The starting design is an antibody Fv modelled against PurS, a subunit of bacterial phosphoribosylformylglycinamidine synthase. Its heavy chain lies along an acidic strand of the target, while its light chain rests mainly on a helix.

Target: MRVRVLVRPKRGILDPQGEAVRSALPALGFEGVRSVRVGRLIELELESEAEVEAMCRRLLANPTTEEYEWEVVG

Starting design: VH: QVQLVQSGAEVKKPGASVKVSCKASGYTFTDYKIHWVRQAPGQGLEWMGYINPSTGRTKYNEKFKGKATMTSDTSASTAYMELSSLRSDDTAVYYCARSGPWSSEGLDYWGQGTTVTVSS VL: DIVMTQSPSTLSASVGDRVTITCKASQSIEDVLAWYQQKPGKAPKLLISDASTLQSGVPSRFSGSGSGTEFTLTISSLQPDDFATYFCQQWFVKHMTFGQGTKLEIK

In silico complex, binder last:
């Protein structure tokens, strides 16, 4: 089965890549962007979803600074 | 102020269907999943499934596949659950509840419940 | 499915008592467990998430502990408002399951 995992910084956590994107957009003519968060997509191919929550909490995300969402997609 | 307001009580005959609504207010509807939980008279809580309004994806408890259909209307901030081929053992209170944002595990706000009574 | 088993099914206690309700999971769910309070005719109310994290507005006399397969909800000094049915719930897998409930009654 295929599992999609999305991981991003929690609101209020320092996100240097998101801030770099947000601050560069006006210089390129894009206005009205209030915030940017940059995260990662992790695609898993595995036999069972039974351990995906444990994978997220122990490895795929930092639970102190990041939030995550996962779903079976195939 | 977060609220989930459900449609009113329904009395149905066996074989009919019913569609329960859950209107959300006080938050961004698409940021949170909507779960459906049933409670038969004098019984515990039973999870039926959820819909993710941002993607339209659903996850059903296998027991309710073919029985329940979960949908949402993001323009109305409303989730729906339709129960088909009603039987007397479908008599219960049906709750909607939200979970989220991401990594959230709790059902932090619940609707008031909708009583569905199926009798001949 | 992950089966959640609560004990006791019914608990009689007096105002001021310390009470403990237990919840066992049929397999490890780490700390991915919530506790709910339900009063007659009302929707459940979330009390505790992640086994021990108290929800905003929940009195500090409520506490949760445990990890793996065994969990407890403790009320340190029972108040009249606490007589209700309590449910545990796991979300370690997307198919969440509830315990059967513990009814806390006045003695």
């Amino acid at each position: 089965m295929r599992v999609r995992v999305l991981v991003r910084p929690k609101r209020g956590i320092l996100d240097p890549q998101g801030e770099a994107v947000r601050s560069a957009l006006p210089a390129l003519g894009f206005e009205g962007v209030r915030s940017v968060r940059v995260g990662r997509l992790i695609e898993l191919e595995l036999e069972s979803e039974a351990e995906v929550e444990a994978m997220c909490r122990r490895l795929l995300a930092n639970p102190t600074t990041e939030e995550y969402e996962w779903e079976v997609v195939g | 102020q977060v609220q989930l307001v459900q449609s009113g009580a329904e009395v149905k005959k066996p074989g009919a269907s019913v569609k329960v609504s859950c209107k959300a207010s006080g938050y961004t509807f698409t940021d949170y999943k909507i779960h459906w939980v049933r409670q038969a008279p004098g019984q515990g809580l039973e999870w039926m499934g959820y819909i993710n309004p941002s993607t339209g994806r659903t996850k059903y408890n296998e027991k309710f596949k073919g029985k329940a259909t979960m949908t949402s209307d993001t323009s109305a901030s409303t989730a729906y659950m339709e129960l088909s081929s009603l039987r007397s053992d479908d008599t219960a209170v049906y709750y909607c509840a939200r979970s989220g944002p991401w990594s959230s595990e709790g059902l932090d706000y619940w609707g008031q419940g909708t009583t569905v009574t199926v009798s001949s | 499915d992950i089966v959640m088993t609560q004990s006791p099914s019914t608990l009689s206690a007096s105002v001021g008592d310390r009470v403990t309700i237990t919840c066992k999971a049929s397999q490890s769910i780490e700390d991915v467990l919530a506790w709910y309070q339900q009063k007659p005719g009302k929707a459940p109310k979330l009390l505790i998430s992640d086994a021990s994290t108290l929800q905003s507005g929940v009195p500090s006399r409520f506490s949760g502990s445990g990890s793996g397969t065994e969990f407890t909800l403790t009320i340190s000094s029972l108040q009249p408002d606490d007589f209700a049915t309590y449910f545990c719930q796991q979300w370690f897998v997307k198919h969440m399951t509830f315990g059967q409930g513990t009814k806390l009654e006045i003695k």

Numbering runs sequentially along each chain. Binder residues are marked heavy or light, and all others are the target's. Heavy Trp102 packs among Leu6, Arg8 and Glu67 through Glu69, heavy Ser103 hydrogen-bonds to the backbone of Tyr68, and acidic light-chain residues pair with Arg57 and Arg58 on the helix.

Structures and outcomes here are computed, not measured, with each mutation's effect inferred from the predicted interface. Each step is compared with the parent, the best design so far.

Problem: What follows from isoleucine in place of heavy Arg57, proline in place of heavy Ser104, threonine in place of light Asp31 and arginine in place of light Lys94?

Solution: The variant outperforms in silico and becomes the parent. Heavy Ile57 keeps packing on Glu71 and Val73, giving up a salt bridge but removing a positive charge near Arg4. Heavy Pro104 gains contact with Tyr68, light Thr31 trades a salt bridge to Arg57 for a hydrogen bond, and light Arg94 pairs with Glu53. No single mutation can take the credit.

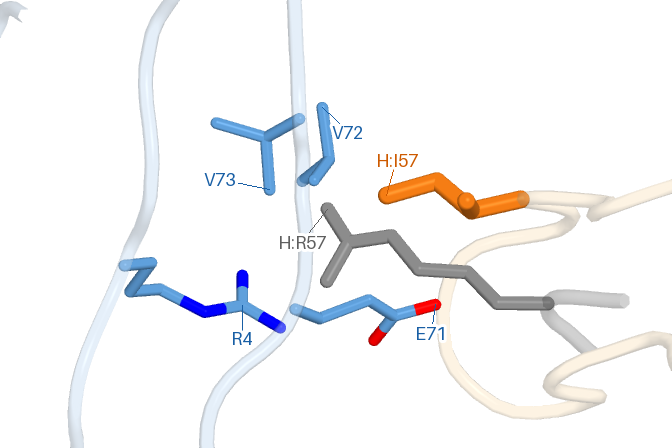
Isoleucine (orange) in place of heavy Arg57 (gray), with target Arg4, Glu71 and Val73 in blue. These views use one predicted model apiece and draw its polar contacts as dashes; the description keeps to bonds found in a majority of the models.

Problem: What about methionine in place of heavy Ser103 and valine in place of light Arg94?

Solution: The calculation strongly disfavors them and finds no reliable pose. The parent's residues bond to Tyr68 and Glu53, and disturbing either link could be responsible.

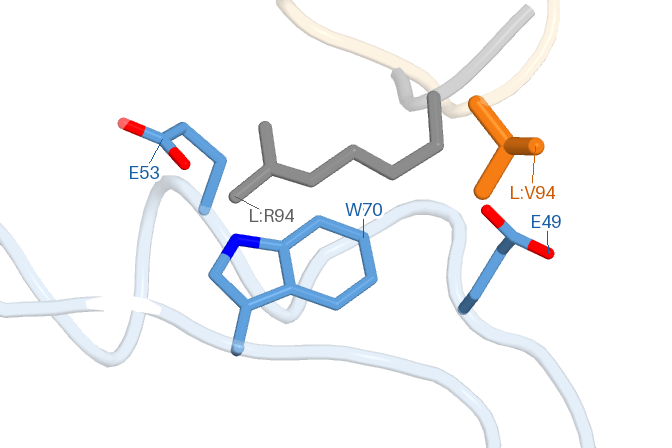
Valine in place of light Arg94, overlaid on the parent's pose near Glu49, Glu53 and Trp70.

Problem: How do valine in place of heavy Ile57 and asparagine in place of heavy Pro104 fare?

Solution: Predicted binding is far worse. Packing against Glu71, Val73 or Tyr68 may suffer, but the placement is too uncertain to tell.

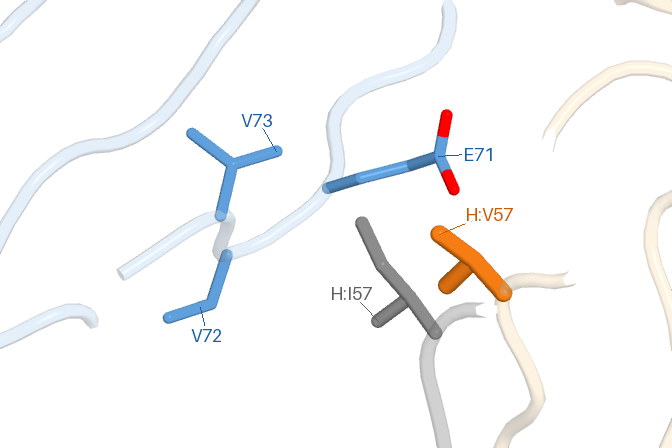
Valine in place of heavy Ile57, beside Glu71, Val72 and Val73.

Problem: What happens with valine in place of heavy Pro104 and leucine in place of light Arg94?

Solution: This pair underperforms badly in silico, with no dependable pose. Leucine cannot keep arginine's salt bridge to Glu53, which is one possible cause.

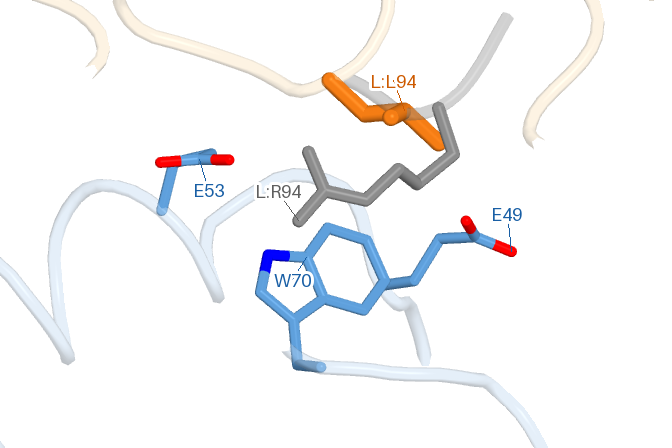
Leucine in place of light Arg94, near Glu49, Glu53 and Trp70.

Problem: And tyrosine in place of heavy Thr55, with glycine in place of heavy Ser103?

Solution: The variant is heavily disfavored by the calculation, which leaves its position unresolved. A ring might crowd the spot where threonine grazes Glu71, or glycine might loosen the loop at Tyr68.

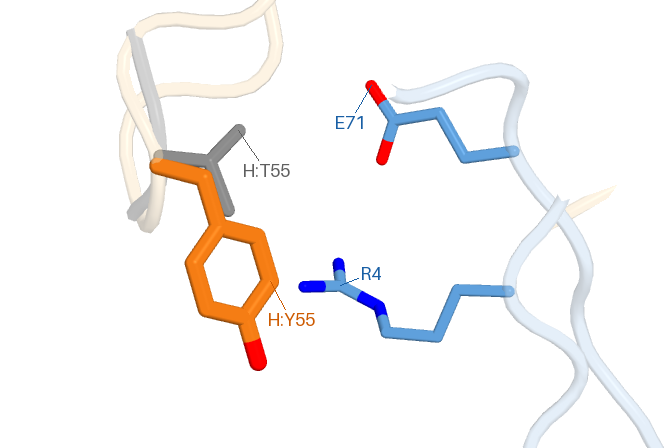
Tyrosine in place of heavy Thr55, overlaid on the parent's pose near Arg4 and Glu71.

Problem: What comes of arginine in place of both heavy Lys33 and heavy Pro101?

Solution: This design is predicted to bind better and is carried forward. Heavy Arg101 takes over the lysine's salt bridge to Glu69, while heavy Arg33 reaches Glu71 and the backbone of Trp70. Long, positive hydrogen-bond donors appear to suit this acidic strand.

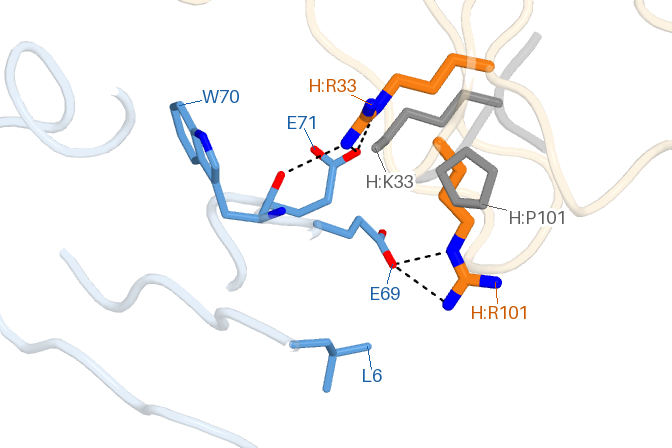
Arginine in place of heavy Lys33 and heavy Pro101, with Glu69, Trp70 and Glu71.

Problem: How about isoleucine in place of light Phe92 and methionine in place of light Arg94?

Solution: They fall far behind the parent in silico. Isoleucine keeps the ring's contact with Glu53 but misses Ala54 and Arg57. Methionine still lies against Trp70 but cannot donate the hydrogen bond to its backbone.

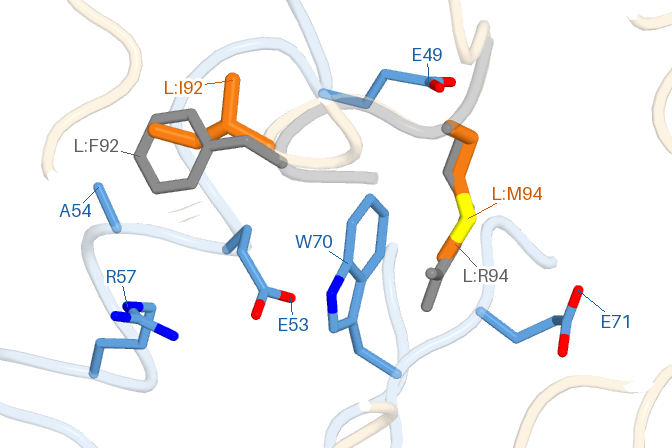
Isoleucine in place of light Phe92 and methionine in place of light Arg94, with Glu53, Ala54, Arg57 and Trp70.

Problem: What do tyrosine in place of heavy Gly100 and lysine in place of light Trp91 do?

Solution: The calculation favors them, and both are kept. Tyrosine only brushes Arg8 and Glu67, and light position 91 has no lasting target contact before or after, so the contacts leave the gain unexplained.

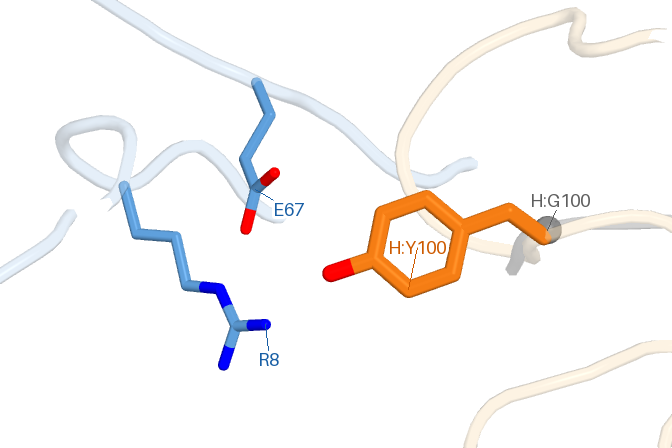
Tyrosine in place of heavy Gly100, near Arg8 and Glu67.

Problem: What if the parent takes histidine in place of heavy Lys59 and lysine in place of heavy Trp102?

Solution: It is predicted to bind far worse. Histidine drops the salt bridge to Glu49. Heavy Lys102 pairs with Glu67 but gives up tryptophan's broad packing and brings positive charge near Arg8 and Arg37, probably a poor exchange.

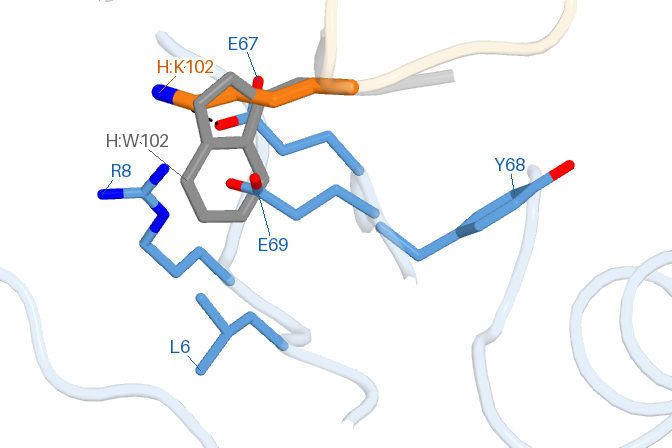
Lysine in place of heavy Trp102, among Leu6, Arg8, Glu67 and Glu69.

Problem: How does tyrosine in place of both heavy Ile57 and heavy Pro104 compare?

Solution: It underperforms in silico. Heavy Tyr57 adds a hydrogen bond to the Val72 backbone, but heavy Tyr104 loses proline's packing on Glu53 and Tyr68, and heavy Arg33 releases the Trp70 backbone. The losses seem to outweigh the gains.

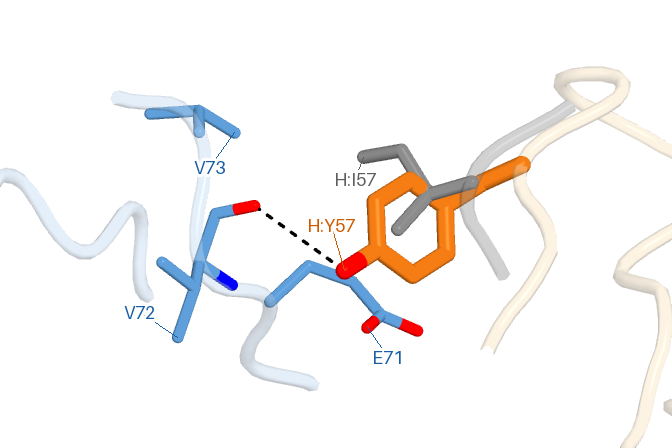
Tyrosine in place of heavy Ile57, beside Glu71, Val72 and Val73.

Problem: What of serine in place of heavy Pro104 and tyrosine in place of light Phe92?

Solution: Predicted binding is about the same, so the parent stays. Serine exchanges proline's packing for a hydrogen bond to Arg57, while tyrosine holds Glu53 but loses Ala54. These shifts may cancel.

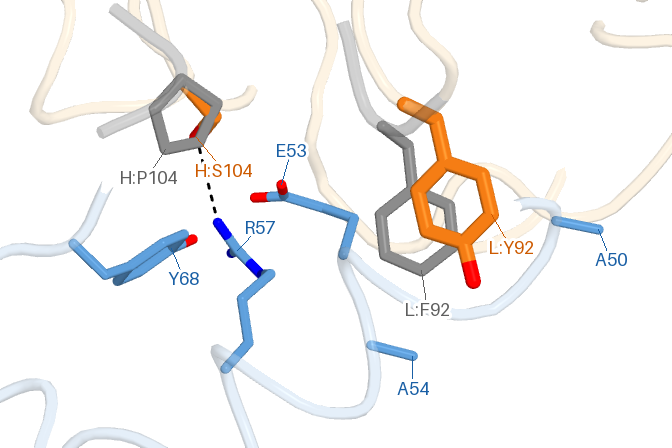
Serine in place of heavy Pro104 and tyrosine in place of light Phe92, with Glu53, Ala54, Arg57 and Tyr68.

Problem: Where do phenylalanine in place of heavy Tyr100 and methionine in place of light Phe92 lead?

Solution: The step roughly ties in silico and is not kept. Heavy position 100 stays peripheral, and methionine covers Glu53 and Ala54 as the ring does, suggesting that light position 92 need not be aromatic.

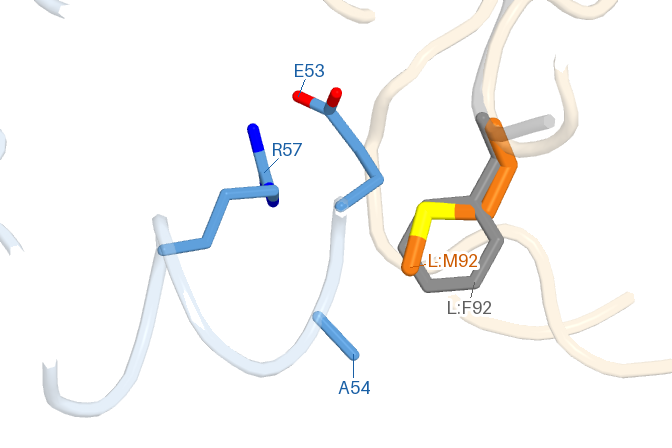
Methionine in place of light Phe92, near Glu53, Ala54 and Arg57.

Problem: What results from glutamine in place of light Val32 and phenylalanine in place of light Arg94?

Solution: The pair is disfavored by the calculation. Packing on Arg57 and Trp70 persists, but phenylalanine cannot bond to the Trp70 backbone, and heavy Pro104 loses its contacts. Either loss could matter.

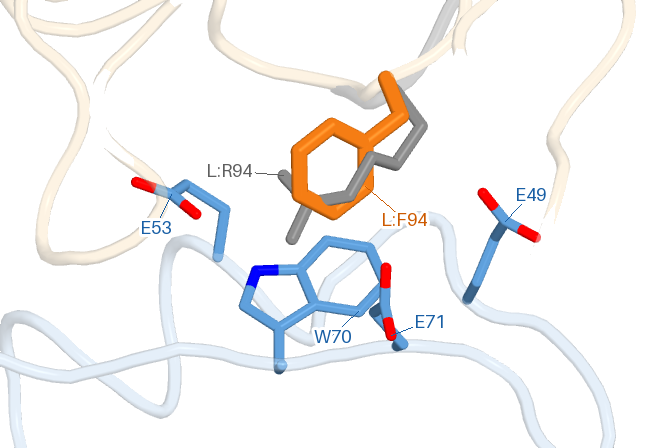
Phenylalanine in place of light Arg94, near Glu53, Trp70 and Glu71.

Problem: And methionine in place of heavy Ser99, with tyrosine in place of light Met96?

Solution: This variant outperforms the parent in silico and replaces it. Neither position steadily touches the target, before or after, but heavy Arg33 gains a salt bridge to Glu69. The effect may be indirect, through how the loops sit.

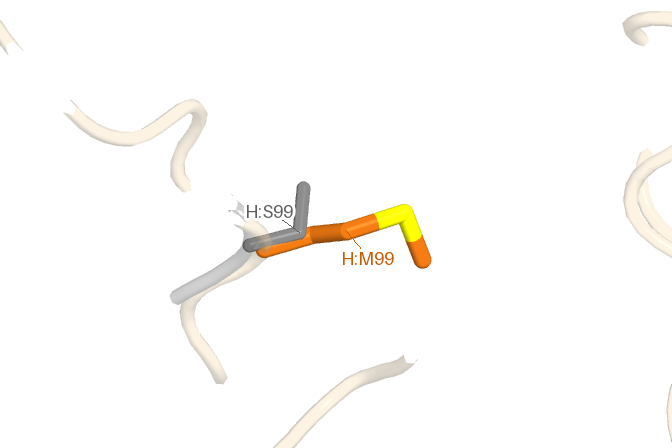
Methionine in place of heavy Ser99, with no target residue close enough to show.

Problem: What follows from aspartate in place of heavy Ser54, glycine in place of heavy Ser103, isoleucine in place of light Glu30 and leucine in place of light Lys91?

Solution: The design is predicted to bind worse. Isoleucine touches Ala54 but forfeits salt bridges to Arg57 and Arg58, and glycine retains only the backbone-to-backbone bond with Tyr68. The other two mutations remove marginal contacts, so lost polar links are the likelier cause.

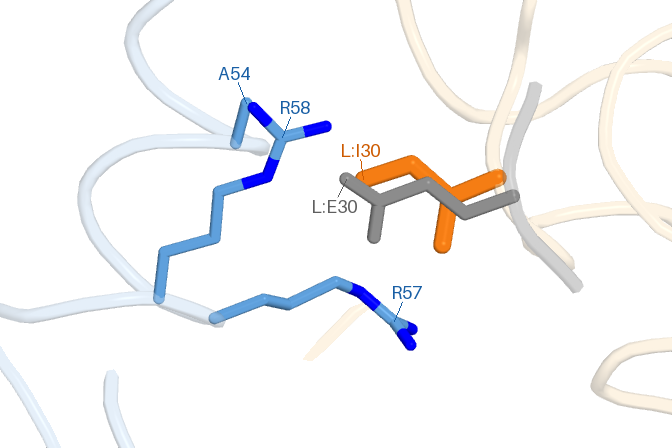
Isoleucine in place of light Glu30, with Ala54, Arg57 and Arg58.

Problem: How do tyrosine in place of heavy Arg33 and glycine in place of heavy Ser103 fare?

Solution: They underperform by a wide margin in silico. The neutral ring merely skims Glu69, Trp70 and Glu71, all of which arginine engages, and glycine again lacks serine's side-chain hydrogen bond. Both plausibly weaken the hold on the strand.

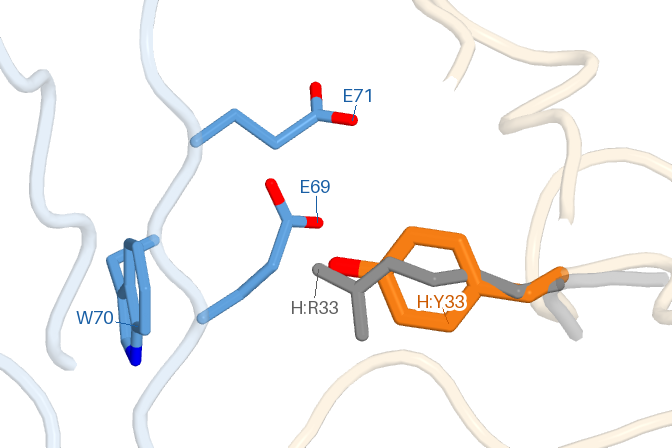
Tyrosine in place of heavy Arg33, near Glu69, Trp70 and Glu71.

Problem: What about serine in place of heavy Asn52 and glutamine in place of heavy Ile57?

Solution: The calculation disfavors this step. Glutamine preserves packing on Glu71, but serine, perhaps too short, loses asparagine's hydrogen bonds to Glu69 and Glu71.

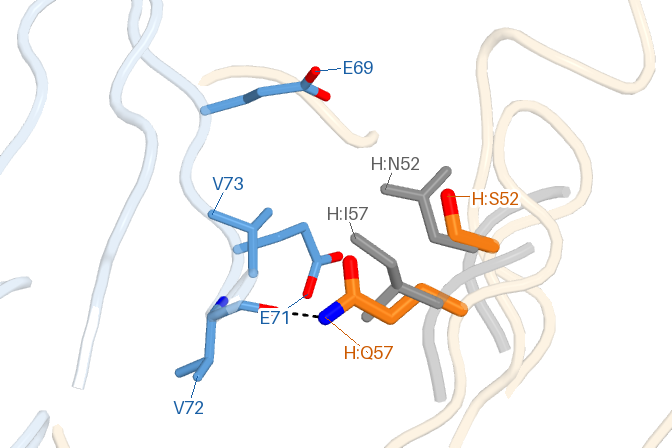
Serine in place of heavy Asn52 and glutamine in place of heavy Ile57, with Glu69 and Glu71.

Problem: What happens with aspartate in place of heavy Trp102 and tyrosine in place of heavy Ser103?

Solution: Predicted binding drops sharply. Backbone pairing with Tyr68 survives, but serine's side-chain bond disappears, as does tryptophan's packing on Leu6, Arg8 and Glu67. Aspartate also sets negative charge against Glu69, which probably adds to the cost.

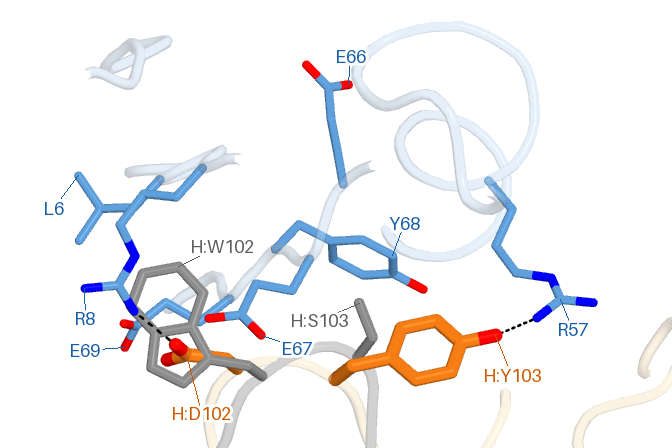
Aspartate in place of heavy Trp102 and tyrosine in place of heavy Ser103, among Leu6, Arg8, Glu67, Tyr68 and Glu69.

The best design overall is the parent formed when heavy Met99 and light Tyr96 join the mutations already kept, and it is predicted to bind far better than the start.

Final design: VH: QVQLVQSGAEVKKPGASVKVSCKASGYTFTDYRIHWVRQAPGQGLEWMGYINPSTGITKYNEKFKGKATMTSDTSASTAYMELSSLRSDDTAVYYCARMYRWSPEGLDYWGQGTTVTVSS VL: DIVMTQSPSTLSASVGDRVTITCKASQSIETVLAWYQQKPGKAPKLLISDASTLQSGVPSRFSGSGSGTEFTLTISSLQPDDFATYFCQQKFVRHYTFGQGTKLEIK

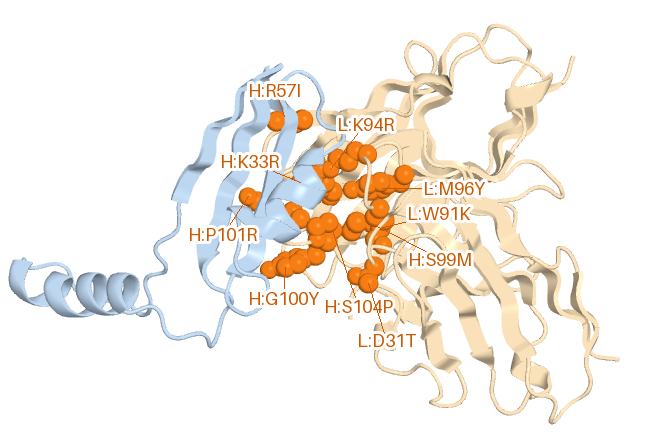
The final complex, with the target pale blue, the binder pale orange and side chains that differ from the start as orange spheres.

What, then, does PurS want from a binder? Along its acidic strand, the predictions favor positive charges and hydrogen-bond donors: heavy Arg33, heavy Arg101, heavy Asn52 and heavy Tyr50 around Glu69 and Glu71, and light Arg94 at Trp70 and Glu71. They also favor the broad ring of heavy Trp102, the small hydroxyl side chain of heavy Ser103 at the Tyr68 backbone, and heavy Lys59 opposite Glu49. At the helix they favor the reverse charge, with light Glu30 and light Asp50 facing the target's arginines, plus a sizeable side chain such as phenylalanine or methionine at light position 92 over Glu53 and Ala54.

Because the mutations come in groups, these single-position preferences are inferences. Still, the predictions argue against hydrophobic residues at light positions 30 and 94, a charge at heavy position 102, replacing heavy Ser103, and removing the binder's partners for Glu69 and Glu71.